The target is a fimbrial protein from Enterobacteriaceae.

Target sequence: MNNRFNAIAVAIALLGISTGTAQAANTTIITVIANIVASPCTVSTETLNIDLGDIQASALEAAGSTTPWSPVNSILLTDCPAGTSSVIASFQGTPATNGDSDGYKNEGAAPTISVQLADNESTPKMLSTGKTESLNIVNKAAQVDVKARLYSSGVAAPGAVKATINVEFEYK

Starting minibinder sequence: SLSEEERERRLERMMREIERYIEENPDFIEELLRFIRKGDPSKAYLLAVHRVHKQNPDFDTKFDEEEIREAARRLKEFVERLQQ

Modelled complex:
Amino acid sequence: MNNRFNAIAVAIALLGISTGTAQAANTTIITVIANIVASPCTVSTETLNIDLGDIQASALEAAGSTTPWSPVNSILLTDCPAGTSSVIASFQGTPATNGDSDGYKNEGAAPTISVQLADNESTPKMLSTGKTESLNIVNKAAQVDVKARLYSSGVAAPGAVKATINVEFEYK
Amino acid sequence: SLSEEERERRLERMMREIERYIEENPDFIEELLRFIRKGDPSKAYLLAVHRVHKQNPDFDTKFDEEEIREAARRLKEFVERLQQ
């Protein structure tokens, strides 16, 4: 029998050591991948990561709630040849399954959360899957300006939120 | 044809407008740094010009290659000072 312990002191120390691990990090990374599909312009922003940071689940508790828009981020096209008149960006991804007709499916665990992408017009146009943007060419360059937010259909489970959106470019 | 002094004033006006935009929109700095860290300040400049031109269509965007290289150099220096 090993009686090396002060029973009271050992019991208190063991309880103090057994505190549970609390991990509730709602990190959101939205990856926009620009794919080259027979492009005369060079795609200078091949991958765009929009990080919304940590979002408190309480901010997304009510159905229909959204986070603020992210800062604007741009995909830059360069070296557009003379004679290129316009560029069309086309957005593709998995549609949201939480009832958000404007959103992309969360690849993470929270089933009520979807990811919305929009342009940076004064009235933002939602860039759900299949939508397009027409790009003007200035200084042999063009760019796509995008911003992102979360949409909630109800109480959000903790966990990472991730959506992958592909942008394809066509010329006119 | 513009004198060198007139070209410098145009370039300074353009740079002040870009710098003002950056000061008002500090999140833009990281987008510029992605190109600057790759050794590509001319692409950082093109990004900045397009961003400002969308807000102000009267923003002058017609600069020759020498002016673009100089603007890119000034932009890189400005952004790097903000990182200190």
């Amino acid at each position: 029998m090993n009686n090396r312990f002060n029973a009271i002191a050992v019991a208190i120390a063991l309880l103090g050591i057994s505190t549970g691990t609390a991990q509730a990090a709602n990190t959101t990374i939205i990856t926009v991948i620009a794919n080259i599909v027979a492009s005369p312009c060079t795609v200078s922003t091949e991958t765009l990561n929009i990080d919304l940071g940590d979002i408190q689940a309480s901010a997304l508790e009510a159905a229909g709630s959204t986070t603020p828009w992210s800062p604007v981020n741009s995909i830059l096209l360069t070296d557009c040849p003379a004679g290129t008149s316009s560029v069309i960006a086309s957005f593709q991804g998995t549609p949201a399954t939480n009832g958000d007709s404007d959103g992309y499916k969360n690849e993470g665990a929270a089933p009520t959360i979807s990811v919305q992408l929009a342009d940076n017009e004064s009235t933002p146009k939602m860039l759900s899957t299949g939508k397009t943007e027409s790009l003007n060419i200035v200084n042999k360059a063009a760019q796509v300006d995008v911003k992102a937010r979360l949409y909630s259909s109800g109480v959000a489970a903790p966990g990472a939120v991730k959506a992958t959106i592909n942008v394809e470019f066509e010329y006119k | 044809s513009l004198s060198e002094e007139e070209r410098e004033r145009r370039l300074e006006r353009m740079m002040r407008e870009i710098e003002r935009y950056i000061e008002e929109n500090p999140d833009f700095i990281e987008e510029l740094l992605r190109f600057i860290r790759k050794g590509d300040p001319s692409k950082a400049y093109l990004l900045a010009v397009h961003r400002v031109h969308k807000q102000n269509p009267d923003f002058d965007t017609k600069f020759d290659e020498e002016e673009i290289r100089e603007a890119a150099r000034r932009l890189k220096e400005f952004v790097e000072r903000l990182q200190q």

All structures and binding outcomes described here are computational predictions, not measurements.

Candidate 1 carries K43E, which, when placed in the starting design, is predicted to be unfavorable to binding. In binder helix 3, K43 hydrogen-bonds to target S44 and lies against L76 and T78. With glutamate, the binder has no reliable placement on the target. The shorter chain or the reversed charge may be responsible, and K43 is kept.

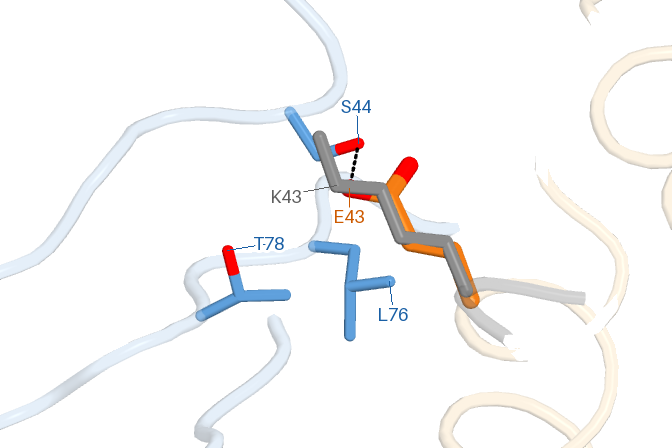
K43E is shown with target S44, L76 and T78, with the old side chain in gray, the new one in orange and target residues in blue. Dashes in these pictures mark polar contacts in a single prediction; a bond that most other predictions lack is treated as absent in the text.

Candidate 2 is mutant E31D; predicted target binding is diminished. E31, in binder helix 2, rests against target N73 and hydrogen-bonds to the backbone of S74. Aspartate keeps the charge but is one methylene shorter, which suggests that reach matters, although the variant's binding mode is uncertain. E31 stays.

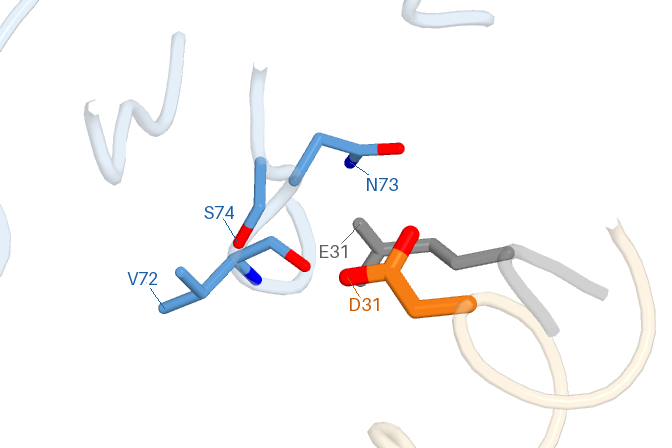
E31D is shown with target V72, N73 and S74.

If the binder takes on R51I, as in candidate 3, its engagement with the target is expected to be greatly impaired. From helix 3, R51 contacts target V72 and hydrogen-bonds to S74. The short, branched side chain of isoleucine cannot make that bond, which may be why no well-defined complex emerges. The substitution is dropped.

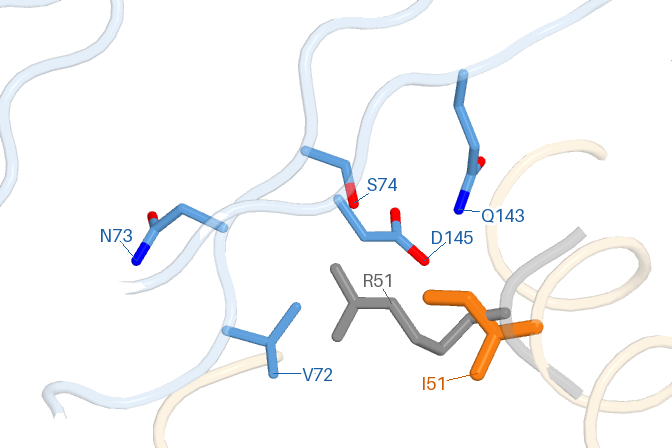
R51I is laid onto the earlier design's pose, beside target V72, N73, S74, Q143 and D145.

Once F35L and T61E are introduced in candidate 4, the design becomes a much weaker predicted binder. F35 in helix 2 covers target S44 and L76, while binder loop residue T61 meets target V138 and hydrogen-bonds through its backbone to N139. The variant cannot be placed with confidence. A smaller hydrophobic surface or a charge beside the valine could each contribute, and neither substitution is kept.

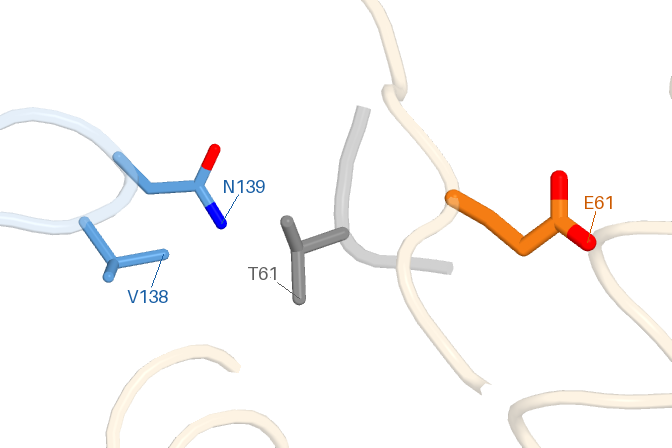
T61E is laid onto the earlier design's pose, beside target V138 and N139.

In candidate 5, E31D and F35A together seem, by prediction, strongly unfavorable to binding. Both lie in helix 2, where the original residues engage target N73, S74, S44 and L76, and the variant has no dependable bound structure. The loss exceeds that of E31D alone, suggesting that the F35 ring provides a contact that a methyl group cannot replace. The starting design remains the best design so far.

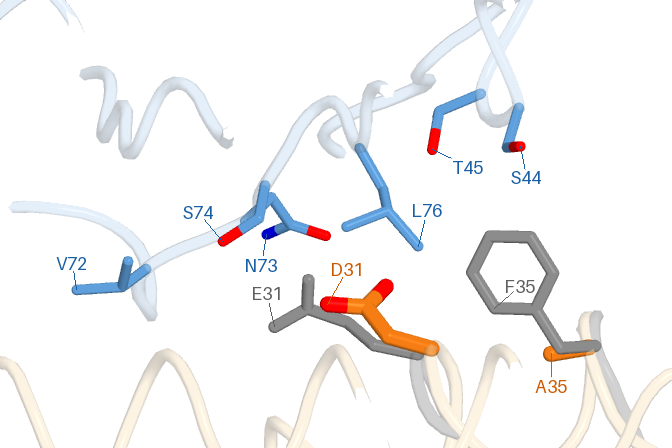
E31D and F35A are laid onto the earlier design's pose, near target S44, N73, S74 and L76.

Candidate 6 is mutant R74M; computed target binding is essentially preserved. Neither arginine nor methionine at this helix 4 position makes a persistent contact with the target, so removing the charge probably matters little to the interface. The substitution is not carried forward.

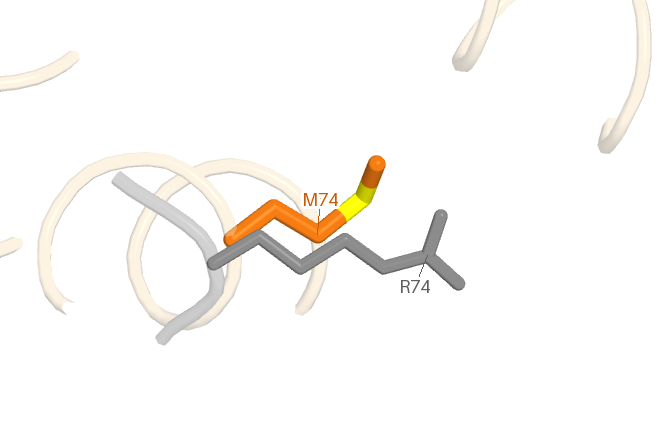
R74M is shown, with no target residue close enough to be drawn.

If the binder takes on L46D, as in candidate 7, its modelled engagement with the target is impaired. L46 in helix 3 only grazes target T78, N139 and Q143, yet aspartate leaves the binding mode unresolved. Even a lightly contacting site may be too sheltered from water to suit a carboxylate. L46 is retained.

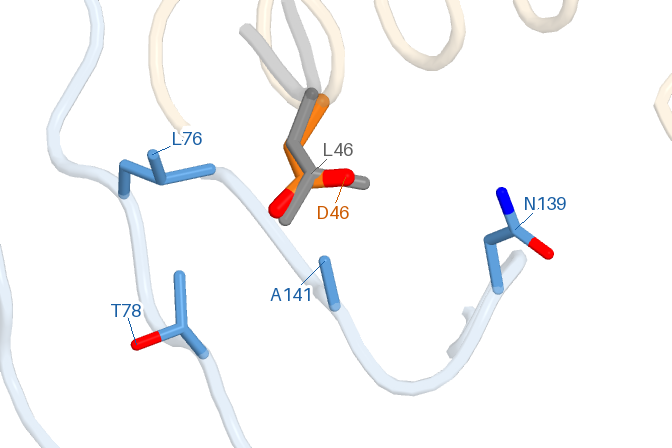
L46D is shown with target L76, T78, N139 and A141.

Once L47M is introduced in candidate 8, the design is predicted to become a much tighter binder. L47 in helix 3 makes only glancing contact with target S74, L76 and Q143, whereas methionine settles against S74 and Q143. Its longer, unbranched chain probably fits these strand residues better. Elsewhere, binder L46 now rests on target L76, and binder R51 gains a hydrogen bond to the backbone of target V72. This becomes the best design so far.

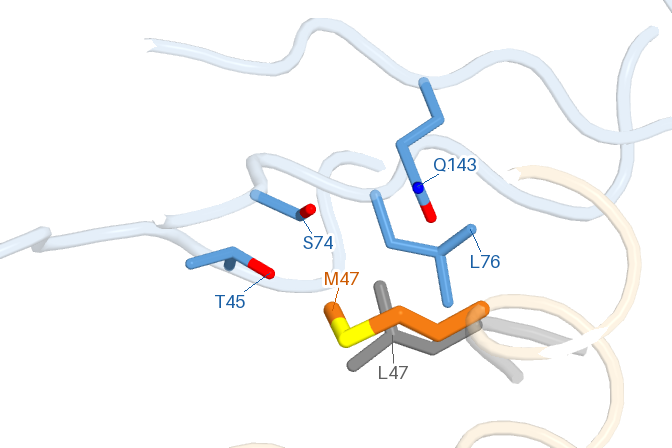
L47M is shown with target T45, S74, L76 and Q143.

In candidate 9, L46W and M47S, when placed in the best design so far, are computed to be highly unfavorable to binding. These helix 3 positions previously met target L76 and N139 through leucine, and S74 and Q143 through methionine. The variant finds no convincing placement. Tryptophan may crowd the interface and serine may leave a gap, but their effects cannot be separated. Both are discarded.

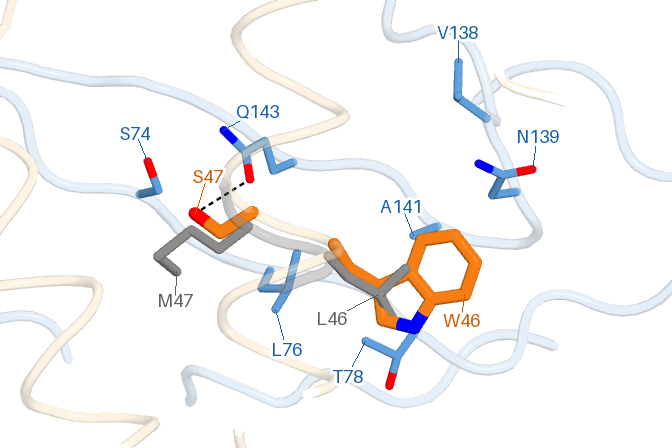
L46W and M47S are shown with target S74, L76, N139 and Q143.

Candidate 10 is the double mutant D27V and E31A; predicted target binding is greatly diminished. In helix 2, D27 lies against target P71, and E31 engages target N73 and the S74 backbone. Alanine cannot form the glutamate's hydrogen bond, consistent with the sensitivity seen for E31D. The new contacts are uncertain, however, and valine may share the responsibility. Neither is kept.

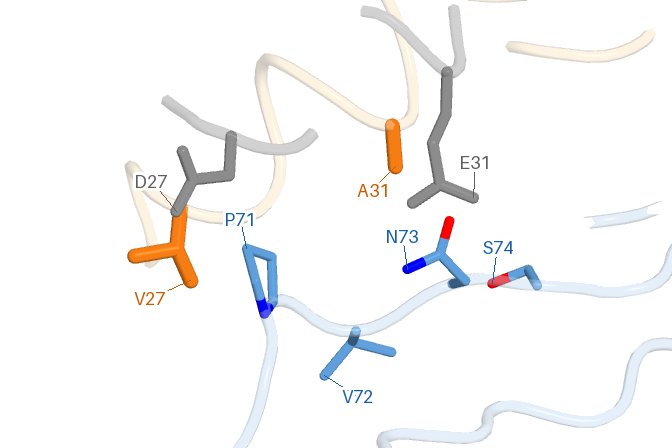
D27V and E31A are shown with target P71, V72, N73 and S74.

If the binder takes on L46I and V49I, as in candidate 11, its engagement is expected to be impaired. L46 sits against target L76 and N139, whereas I46 only brushes L76 and A141. Further along helix 3, V49 skims target V138 and N139, but I49 holds no stable contact. Binder H50 and R51 also lose their hydrogen bonds to the backbones of target A141 and V72, respectively. The altered side-chain shapes may disturb how the helix is seated, and both substitutions are dropped.

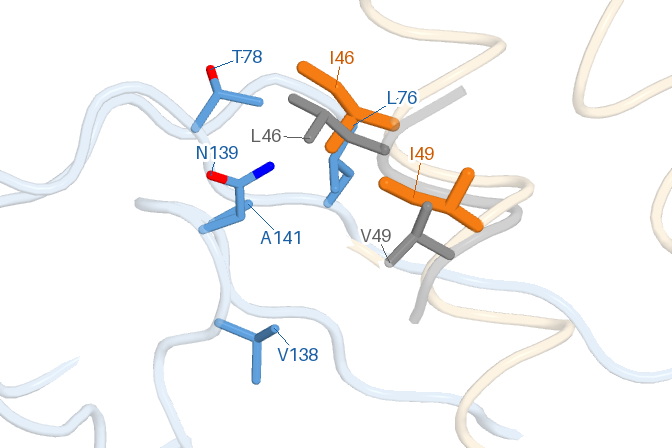
L46I and V49I are shown with target L76, T78, V138, N139 and A141.

Once K43R is introduced in candidate 12, the design becomes a far weaker binder in the prediction. Arginine keeps the lysine's hydrogen bond to target S44 and its contacts with L76 and T78. It no longer nestles against S44, but adds a hydrogen bond to T78 and a salt bridge with target D79. These contacts do not explain so large a loss. K43 stays.

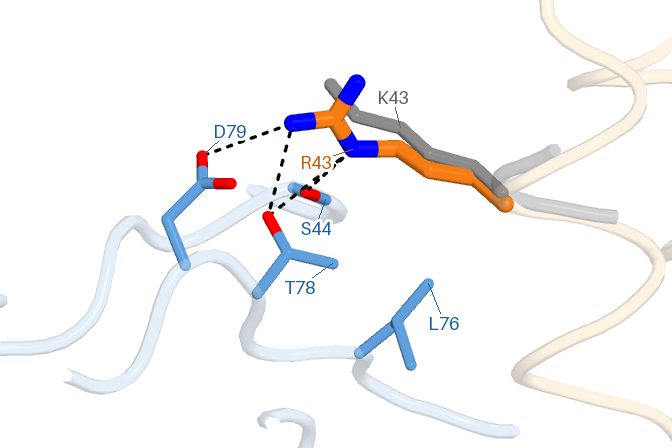
K43R is shown with target S44, L76, T78 and D79.

In candidate 13, D27H and H50F together seem, by prediction, favorable to binding. H27 in helix 2 lies against target P71, as aspartate did. In helix 3, F50 gives up the histidine's hydrogen bonds to the backbones of target V138 and A141, but still contacts both residues, along with A142 and Q143, and newly reaches L76. Binder T61 loses its contact with target V138. A nonpolar ring may suit this largely hydrophobic patch, although neither substitution is tested alone. Both join M47 in the best design so far.

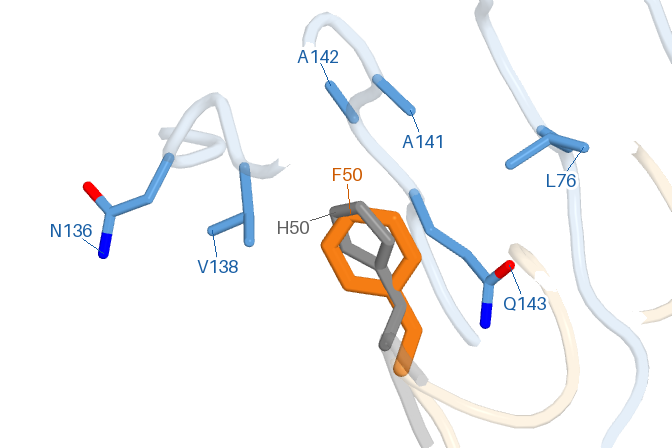
H50F is shown with target L76, V138, A141, A142 and Q143.

Candidate 14 is mutant L2M; modelled target binding is about the same. The position lies in a loop at the binder's N-terminus, where neither side chain touches the target consistently. L2 is retained.

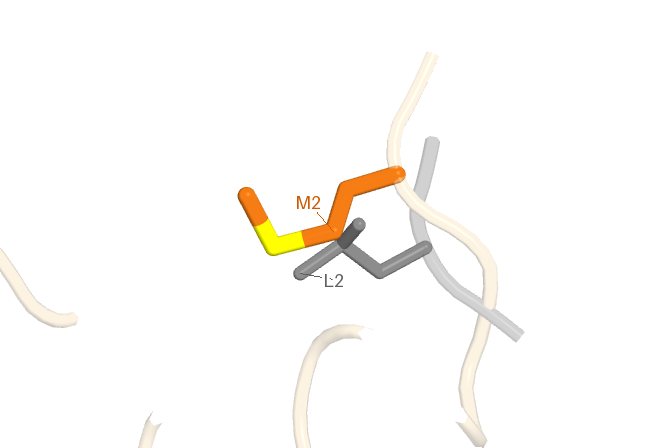
L2M is shown, with no target residue near enough to be drawn.

If the binder takes on F63A, as in candidate 15, its engagement with the target is predicted to be enhanced. Binder loop residue F63 has only marginal contact with target N139, whereas A63 hydrogen-bonds to it through the binder backbone. Removing the bulky ring may let the loop approach more closely. The substitution is kept.

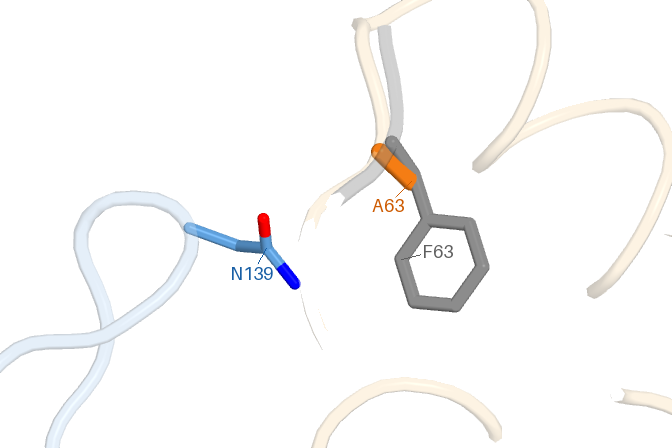
F63A is shown with target N139.

The best design overall is candidate 15, which combines D27H, L47M, H50F and F63A. It is predicted to bind far better than the starting design, and its interface is modelled with confidence.

Final minibinder sequence: SLSEEERERRLERMMREIERYIEENPHFIEELLRFIRKGDPSKAYLMAVFRVHKQNPDFDTKADEEEIREAARRLKEFVERLQQ

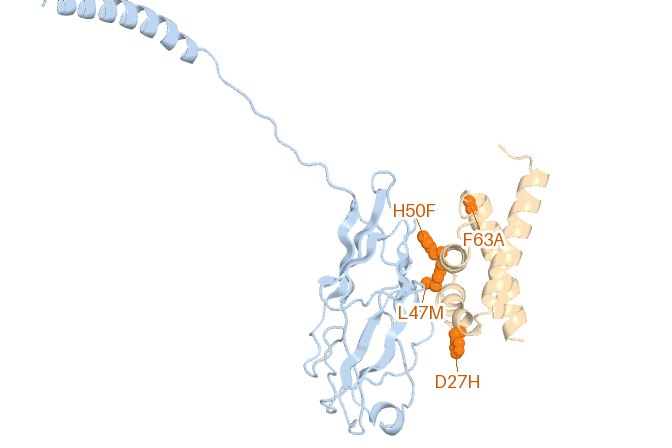
The whole final complex is shown with the target in pale blue, the binder in pale orange and the side chains that differ from the start as orange spheres.

For this target, the predictions favor a binder whose helix 3 presents well-fitted nonpolar side chains to the strands around target S74, L76 and Q143. This means leucine at binder position 46, methionine at 47 and phenylalanine at 50, the last supported only in combination with H27. From helix 2, the aromatic F35 covers target S44 and L76. Long polar side chains are favored around this center: binder E31 reaches the target S74 backbone, binder K43 lies along target S44, L76 and T78, and binder R51 bonds to target V72, S74 and D145. In the binder loop, a small residue is favored at 63, where the backbone joins that of T61 in hydrogen-bonding to target N139. The final model also has a salt bridge from binder K54 to target E121 and a contact from binder I68 to target N139, though neither position is tested.

The predictions disfavor shortening binder E31, replacing R51 with isoleucine, or placing an acid at 43 or 46. Combinations that shrink F35 or M47, or reshape L46, also fare poorly, while substitutions away from the interface, at 2 and 74, make little difference. As E31D and K43R indicate, keeping the charge is not enough to preserve predicted binding, and side-chain length and shape appear to matter as well.